Reshaping a minibinder against serine acetyltransferase

The binder covers a patch of serine acetyltransferase from Alphaproteobacteria that is made mostly of loops, with a short stretch of strand. This surface offers nonpolar side chains (isoleucine, leucine, valine and proline), backbone groups available for hydrogen bonds, and a negatively charged aspartate.

Target sequence: MSTWRRDLSRNAGRKGWLGGAIALVTSPGFCVVIRARLAMSLNRGGKIARVLSRLVWRGTVTSYGCYIAVTARLGSGLCLPHPIGVVIGEGSVIGNDVTIYQGVTLGRISQDVAAYPTIEDGAVIYTGATVLGGIRIGRNAVVAAHSVVLIDVPDHACAAGAPARIVGADNSTAKAG

The starting design, a minibinder of 78 residues: MSEAEKEAIELFEKFAKALGENIEQYAEQFKKYVEAGKPAYNNAIPLAKLLKKYSAKHTEEAQEYYNRLMEALKKLKQ

Predicted starting complex, target first:
């Protein structure tokens, strides 16, 4: 499945080119994700393309309140149910089918350490959580709302609290954000 | 693992315990950073600082272990 078709399905529940056109007007999450991918693609081009990349990136920040660094890596199907206040820092690596709610920060642990989180496939990061440093959020792991995560989270586990701790190994009953 | 690295790990465990945090989970992450060698000590210092900042408990005991831990990590960084 193509990346944008997965993004469309997960953010808007639509398909096809008409569904995509509609979602660009009606789905903030789809629009932010597509704009981020465009900015990333342009950033790999020549001087003119990099200028356009900066404009697209800045437009996303100003119009949606969503900061996705053009040097981050995004797998397919990133879902942003409410993209406002989401910050995805420079070295972040996001797998496929990750869900990130409003106010989430993926960042480095300090100014002197350029290490950013890796978020594995299917992980869900709930409202207002902060994930810092070169840590791994495992496959299908859940980060509870308003958590401050400073440690690796195993596959299928739940991290909760500030500072967070691992509170469960099974997210099969995870609630909608 | 050197005696200095073992001392830092032990101090971190006492620090985390004094804060009332989950020692096993945080000590495991701290140990990963220390075992990665000198460049990774830069991750160990901020981990301790942020754990202290976000913990609800700020006791004199925790501060004492934190101070000893920072001294031990500075020596390892050299």
């Amino acid at each position: 499945m193509s990346t944008w078709r997965r993004d469309l399905s997960r953010n808007a529940g639509r398909k096809g080119w008409l569904g995509g056109a509609i979602a660009l007007v009606t789905s903030p999450g789809f629009c932010v994700v597509i704009r981020a991918r465009l900015a990333m693609s342009l950033n790999r081009g020549g001087k003119i393309a990099r200028v356009l990349s900066r404009l697209v990136w800045r437009g996303t920040v100003t119009s949606y309140g969503c900061y996705i660094a053009v040097t981050a890596r995004l797998g397919s199907g990133l879902c942003l149910p409410h993209p406002i206040g989401v910050v995805i820092g420079e070295g972040s690596v996001i797998g496929n089918d990750v869900t990130i709610y409003q106010g989430v920060t993926l960042g480095r642990i300090s100014q002197d350490v350029a290490a950013y989180p890796t978020i594995e496939d299917g992980a869900v990061i709930y409202t207002g959580a902060t994930v810092l440093g070169g840590i791994r959020i495992g496959r299908n792991a859940v980060v509870a709302a308003h958590s401050v995560v400073l440690i690796d989270v195993p596959d299928h586990a739940c991290a909760a609290g500030a500072p967070a701790r691992i509170v469960g190994a099974d997210n099969s009953t995870a609630k909608a954000g | 693992m050197s005696e200095a690295e073992k001392e830092a790990i032990e101090l971190f465990e006492k620090f985390a315990k004094a804060l009332g945090e989950n020692i096993e989970q945080y000590a495991e992450q701290f140990k990963k950073y220390v075992e990665a060698g000198k460049p990774a000590y830069n991750n160990a210092i901020p981990l301790a600082k942020l754990l202290k900042k976000y913990s609800a408990k700020h006791t004199e005991e925790a501060q004492e272990y934190y101070n000893r831990l920072m001294e031990a990590l500075k020596k390892l960084k050299q």

The binder meets the target mainly through its second and third helices. Each round makes one replacement in the working design, which is the best design so far, and is judged against it. All structures and binding effects described here are computed, and none has been measured.

Round 1. Gln29, in the binder's second helix, rests against target Ile151 and hydrogen-bonds to the backbone of Asp152. Does Gln29→Arg cost anything in predicted binding? Result: No cost; predicted binding holds about level. The arginine touches target Ile135 and forms a salt bridge with Asp152, so one polar link probably substitutes for another. With no clear gain, the working design keeps Gln29.

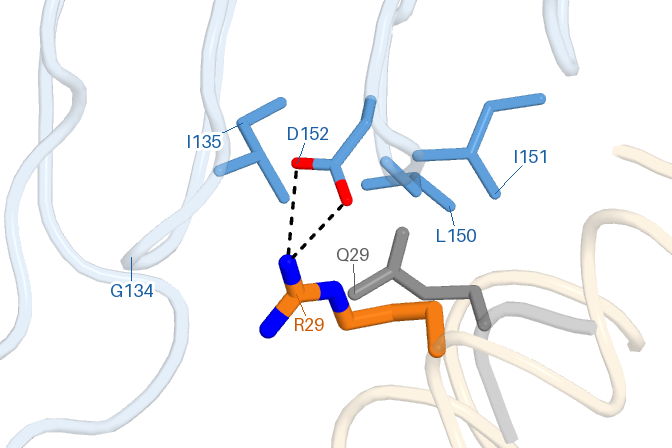
Gln29→Arg near target Ile135, Ile151 and Asp152, with the old side chain in gray, the new one in orange and target residues in blue. In every panel, a dashed line is a polar contact in that particular model; the discussion ignores those that don't recur across predictions.

Round 2. Binder Gln29 has a polar link to target Asp152 as well as its contact with Ile151. Should Gln29→Leu go forward into affinity maturation? Result: No; it is predicted to undermine binding severely. The variant has no reliably modelled pose, so its contacts are unknown. Leucine's side chain cannot form hydrogen bonds, which suggests that nonpolar contact alone is not enough here.

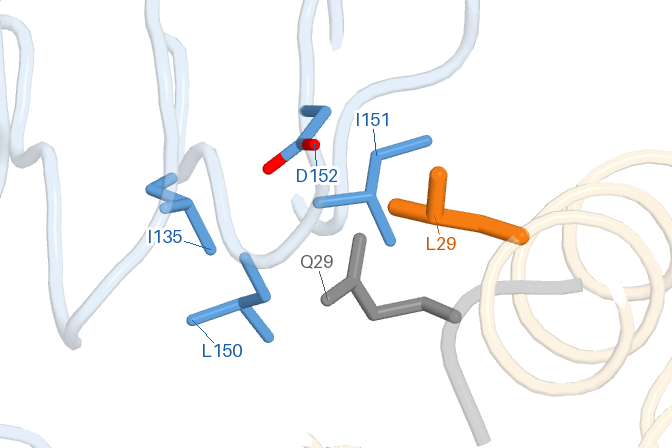
Gln29→Leu beside target Ile135, Leu150, Ile151 and Asp152.

Round 3. One turn earlier in the same helix, binder Gln25 lies against target Ile151 and Ile166 and hydrogen-bonds to the backbone of Ile166. What does Gln25→Leu do to binding? Result: It weakens predicted binding, and Gln25 stays. The binder can no longer be placed with confidence. A likely reason is that leucine lacks the amide that ties this helix to the target's strand.

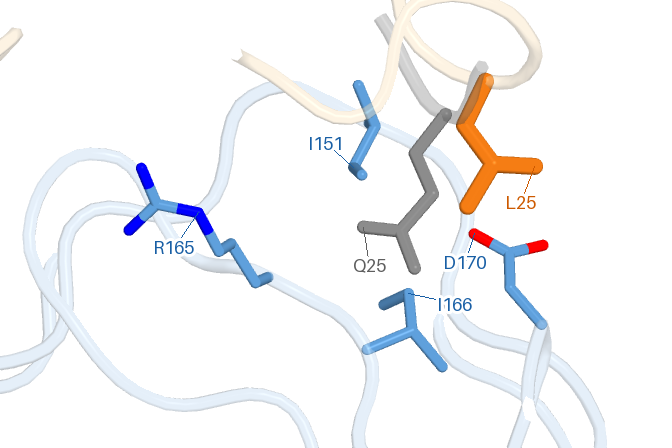
Gln25→Leu with target Ile151, Arg165 and Ile166.

Round 4. Asn43, in the binder's third helix, only grazes target Ile109, Val113 and Ala115. Does Asn43→Gln cost anything in binding? Result: No, it gains predicted binding, and Gln43 enters the working design. The glutamine settles against target Ile109 and Val113 and hydrogen-bonds to the backbone of Gly134. Its extra methylene group probably lets the same amide reach a partner that was too far away for asparagine.

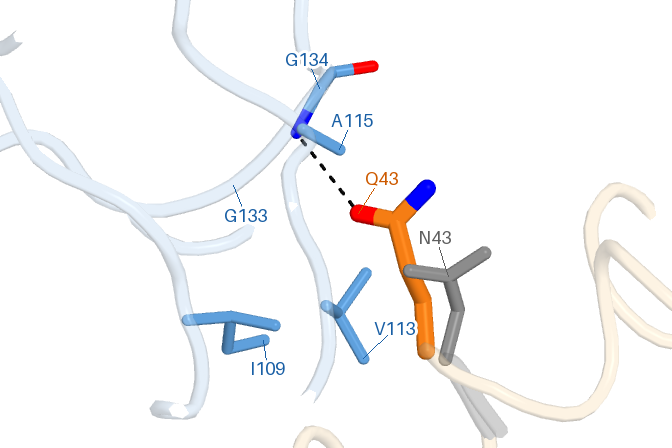
Asn43→Gln among target Ile109, Val113, Ala115 and Gly134.

Round 5. Binder Leu51, farther along the third helix, sits against target Pro163. Should Leu51→Trp be carried forward? Result: No; it is expected to undermine binding badly. No dependable pose emerges to show new contacts. The double ring of tryptophan may be too large for the space that leucine fills.

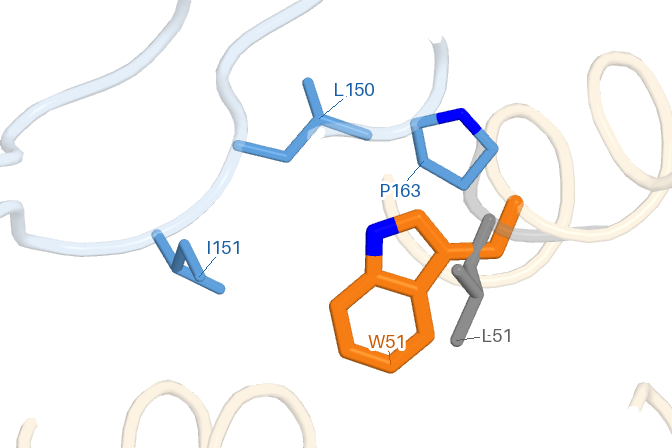
Leu51→Trp near target Leu150, Ile151 and Pro163.

Round 6. Ile23, in the binder's second helix, has no consistent contact with the target. What does Ile23→Lys do to binding? Result: It greatly strengthens predicted binding, and Lys23 joins Gln43 in the working design. The lysine has no consistent target contact either, so the contacts do not explain the gain. A charged side chain might suit this part of the binder's own fold better, but that is conjecture.

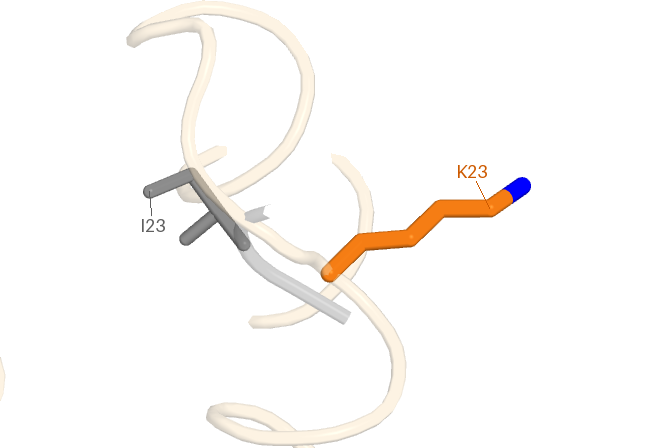
Ile23→Lys on the binder, with no target residue close enough to be drawn.

Round 7. Ser55, in a binder loop just after the third helix, brushes target Pro163. Does Ser55→Met come at a cost in binding? Result: Yes, much predicted binding is lost. The methionine finds no lasting partner on the target, and binder Glu21 and Leu51 both lose their hold on Pro163. The longer side chain seems to disturb how the binder fits around that proline.

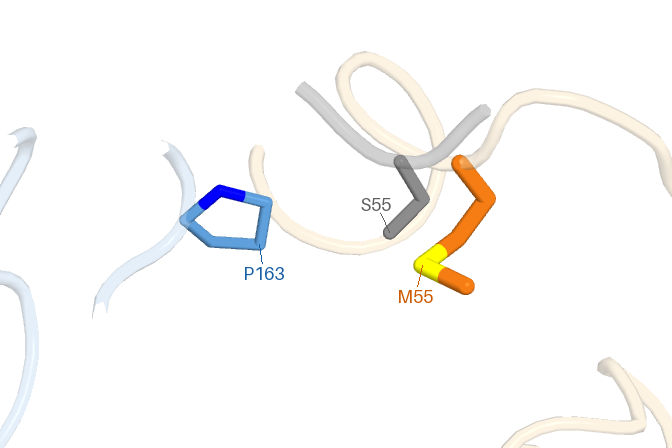
Ser55→Met with target Pro163.

Round 8. Binder Leu50, in the third helix, leans on target Ile109 and Leu150. Should Leu50→Met go forward into affinity maturation? Result: Optional; predicted binding seems unaffected. Methionine touches the same target residues, suggesting that this nonpolar patch accepts a flexible side chain of similar size. The working design keeps Leu50.

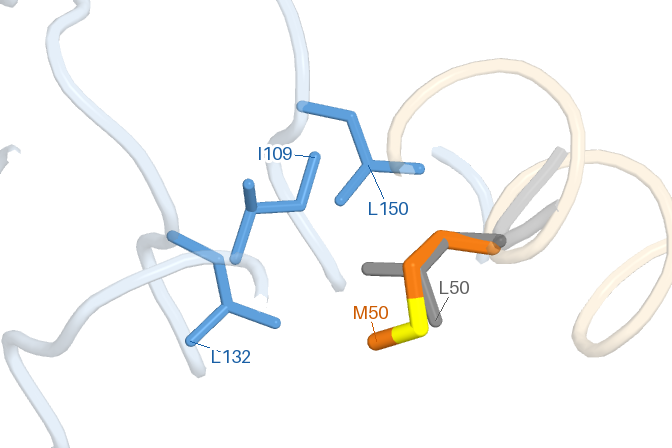
Leu50→Met beside target Ile109, Leu132 and Leu150.

Round 9. In the working design, binder Gln43 contacts target Ile109, Val113 and Ala115 and hydrogen-bonds to the backbone of Gly134. What does Gln43→Met do to binding? Result: It sharply weakens predicted binding. Methionine still meets target Val113 and Ala115, but the Ile109 contact and the hydrogen bond are gone. Comparable length is apparently not enough without the amide.

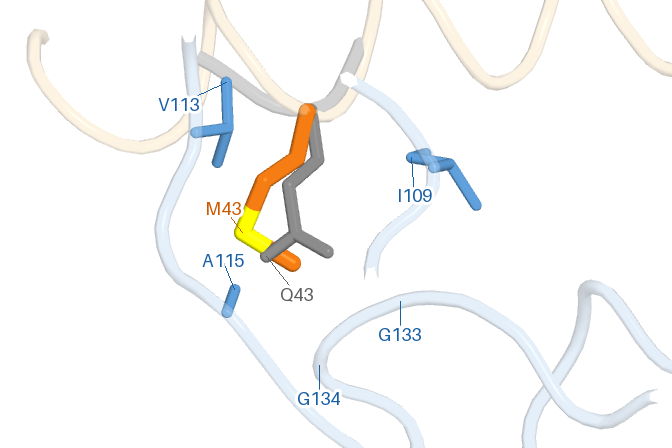
Gln43→Met among target Ile109, Val113, Ala115 and Gly134.

Round 10. Binder Leu47, in the third helix, rests on target Leu150. Does Leu47→Tyr cost anything in binding? Result: Yes, the predicted loss is large. Tyrosine touches target Ile109 and Leu150 and hydrogen-bonds to the Leu150 backbone, while binder Tyr26 gains contact with target Pro163. However, binder Asn42 comes away from target Val113, and binder Pro46 from target Ser110. The larger ring may shift the third helix, costing more than its new contacts return.

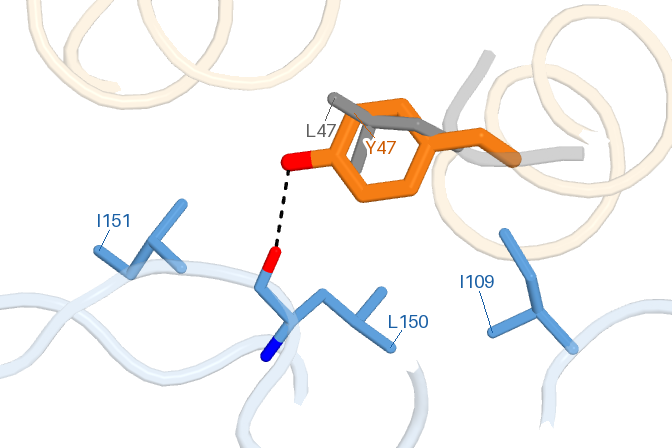
Leu47→Tyr near target Ile109, Leu150 and Ile151.

Round 11. Binder Gln43 bridges the target loop bearing Ile109, Val113 and Ala115 and the backbone of target Gly134. Should Gln43→Arg be carried forward? Result: No; it is predicted to undermine binding heavily. Arginine only skims target Val113, Ala115 and Gly134. Binder Asn42 loses target Val113, although binder Tyr26 gains target Leu150. Arginine can donate hydrogen bonds, but its size or charge probably keeps it from settling into this site.

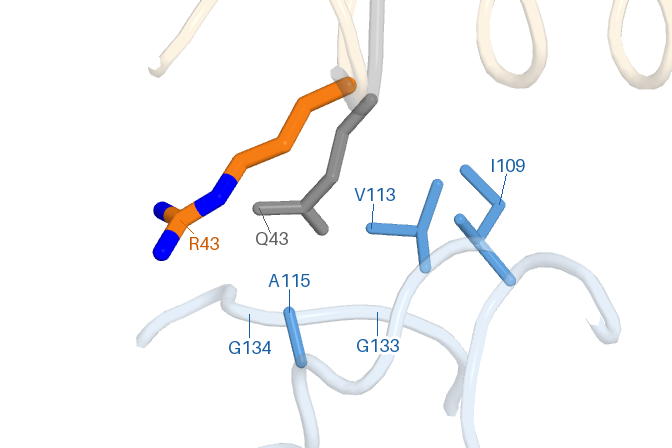
Gln43→Arg with target Ile109, Val113, Ala115 and Gly134.

Round 12. Back in the second helix, binder Gln29 still touches target Ile151 and hydrogen-bonds to the Asp152 backbone. What does Gln29→Asp do to binding? Result: It greatly weakens predicted binding. The modelled pose is too uncertain to give contacts. Aspartate is shorter, lacks the amide's hydrogen-bond donor and would bring a negative charge toward target Asp152, any of which could contribute.

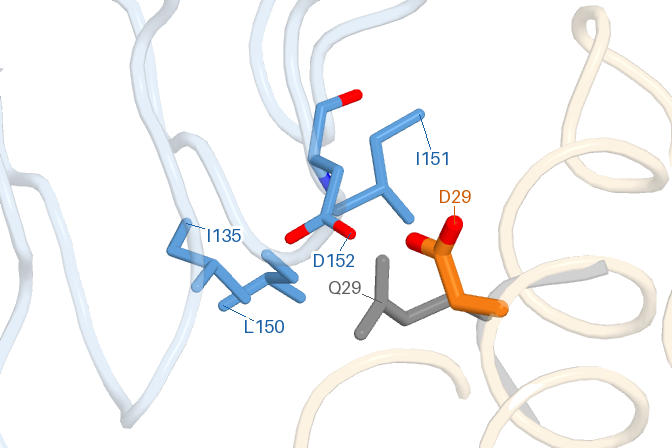
Gln29→Asp, with the variant laid onto the earlier design's pose, near target Ile135, Ile151 and Asp152.

Round 13. Glu21, in the binder loop before the second helix, lies against target Pro163. Does Glu21→Lys cost any binding? Result: Yes, predicted binding is lost. Lysine makes only glancing contact with the proline, and target Leu150 loses binder Leu47 while gaining binder Tyr26. The charge reversal may nudge the binder's seating, though no salt bridge is seen here to account for it.

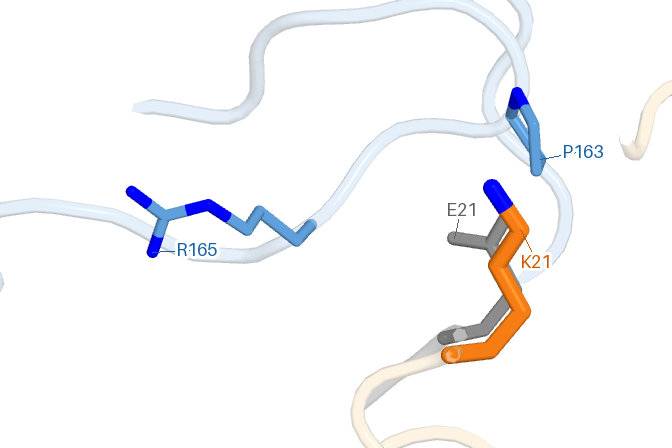
Glu21→Lys beside target Pro163 and Arg165.

Round 14. Ile9, in the binder's first helix, has no consistent contact with the target. Should Ile9→Glu go forward into affinity maturation? Result: No; it is expected to undermine binding. Glutamate does not engage the target either, and the only change, a new contact between binder Tyr26 and target Leu150, does not explain the loss. Isoleucine may help hold the binder's helices together in a way that a charged residue cannot.

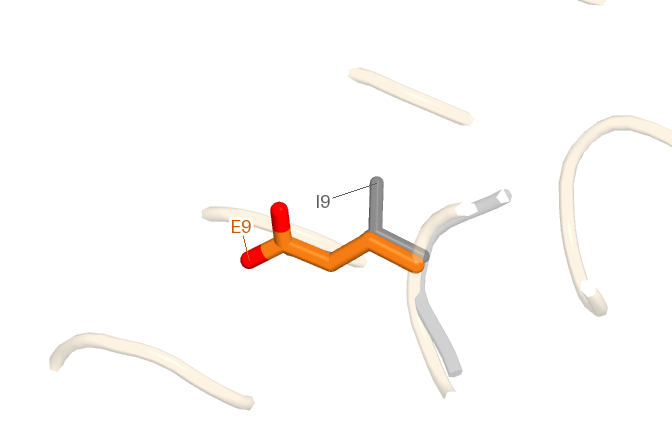
Ile9→Glu on the binder, with no target residue near enough to be shown.

Round 15. Binder Leu47 makes a nonpolar contact with target Leu150. What does Leu47→Ala do to binding? Result: It weakens predicted binding by a wide margin. Alanine no longer reaches Leu150 and scarcely meets target Ile109, probably leaving a gap. Taken with the tyrosine in round 10, this suggests that the position needs a side chain of about leucine's size.

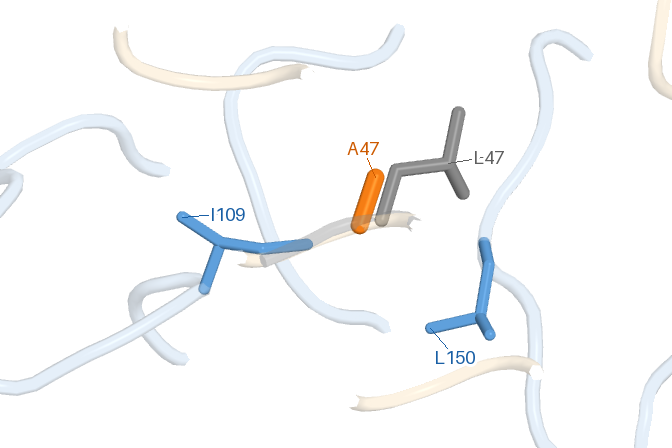
Leu47→Ala with target Ile109 and Leu150.

Round 16. Binder Gln29 lies along target Ile151, with its hydrogen bond to the backbone of Asp152. Does Gln29→Ile cost anything in binding? Result: Yes, a great deal of predicted binding is lost. As with leucine and aspartate, no trustworthy pose is found. Of the replacements tried here, only arginine holds level, which points to a need for a long side chain that can donate a hydrogen bond.

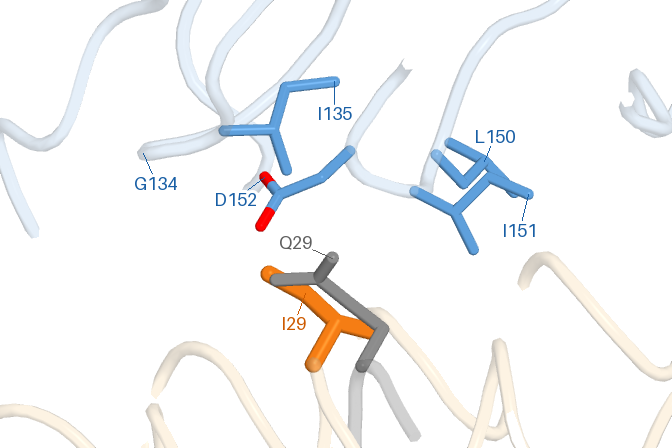
Gln29→Ile near target Ile135, Ile151 and Asp152.

Round 17. Binder Gln43 fits against target Ile109, Val113 and Ala115 while hydrogen-bonding to the Gly134 backbone. Should Gln43→Asn be carried forward? Result: No; it is predicted to undermine binding. Asparagine again only grazes Ile109, Val113 and Ala115, and the hydrogen bond disappears. This reverses round 4 with Lys23 now present, supporting the idea that glutamine's extra reach matters in either setting.

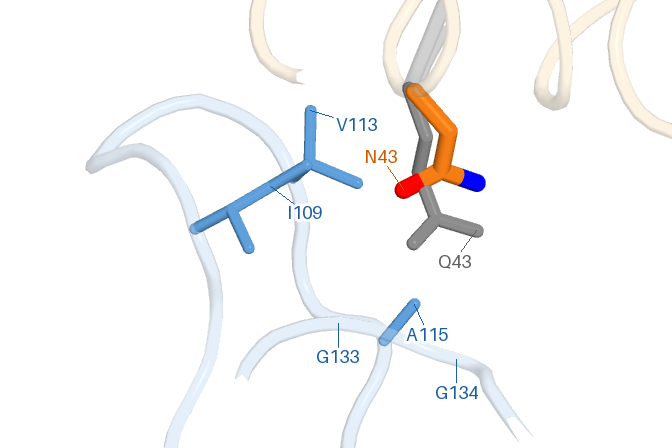
Gln43→Asn among target Ile109, Val113, Ala115 and Gly134.

The best design overall carries Ile23→Lys + Asn43→Gln. It is predicted to bind far better than the starting design, and its interface is modelled with confidence.

Final sequence: MSEAEKEAIELFEKFAKALGENKEQYAEQFKKYVEAGKPAYNQAIPLAKLLKKYSAKHTEEAQEYYNRLMEALKKLKQ

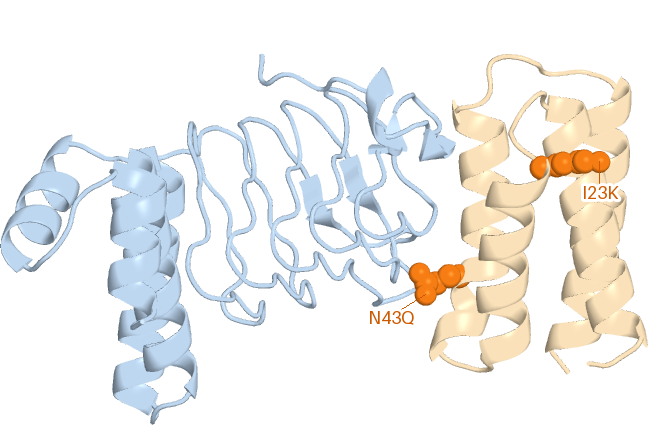
The whole final complex, with the target in pale blue, the binder in pale orange and the side chains that differ from the start as orange spheres.

What does this target want from a binder? The predictions favor polar side chains that reach the target's backbone: binder Gln25 to target Ile166, Gln29 to Asp152, and Gln43 to Gly134. Every nonpolar replacement tried at these positions lowers predicted binding. Position 29 also accepts arginine, whereas position 43 prefers glutamine to asparagine, methionine and arginine. Binder Tyr26 hydrogen-bonds to the backbone of target Ala164, and binder Lys32 pairs with target Asp152, though no round tests either.

Against target Ile109, Leu150 and Pro163, the predictions favor medium-sized nonpolar side chains on the binder's third helix: leucine at 47 and 51, and leucine or methionine at 50. Binder Asn42, Pro46 and Tyr54 extend this face but are untested. In the binder's loops, glutamate is preferred to lysine at 21, and serine to methionine at 55. Away from the interface, lysine at 23 and isoleucine at 9 are favored for reasons the contacts do not reveal. The choices to avoid, on these predictions, are bulky rings at 47 or 51, a very small side chain at 47, an acidic residue at 29 facing target Asp152, and trading a hydrogen bond to the target's backbone for nonpolar contact alone.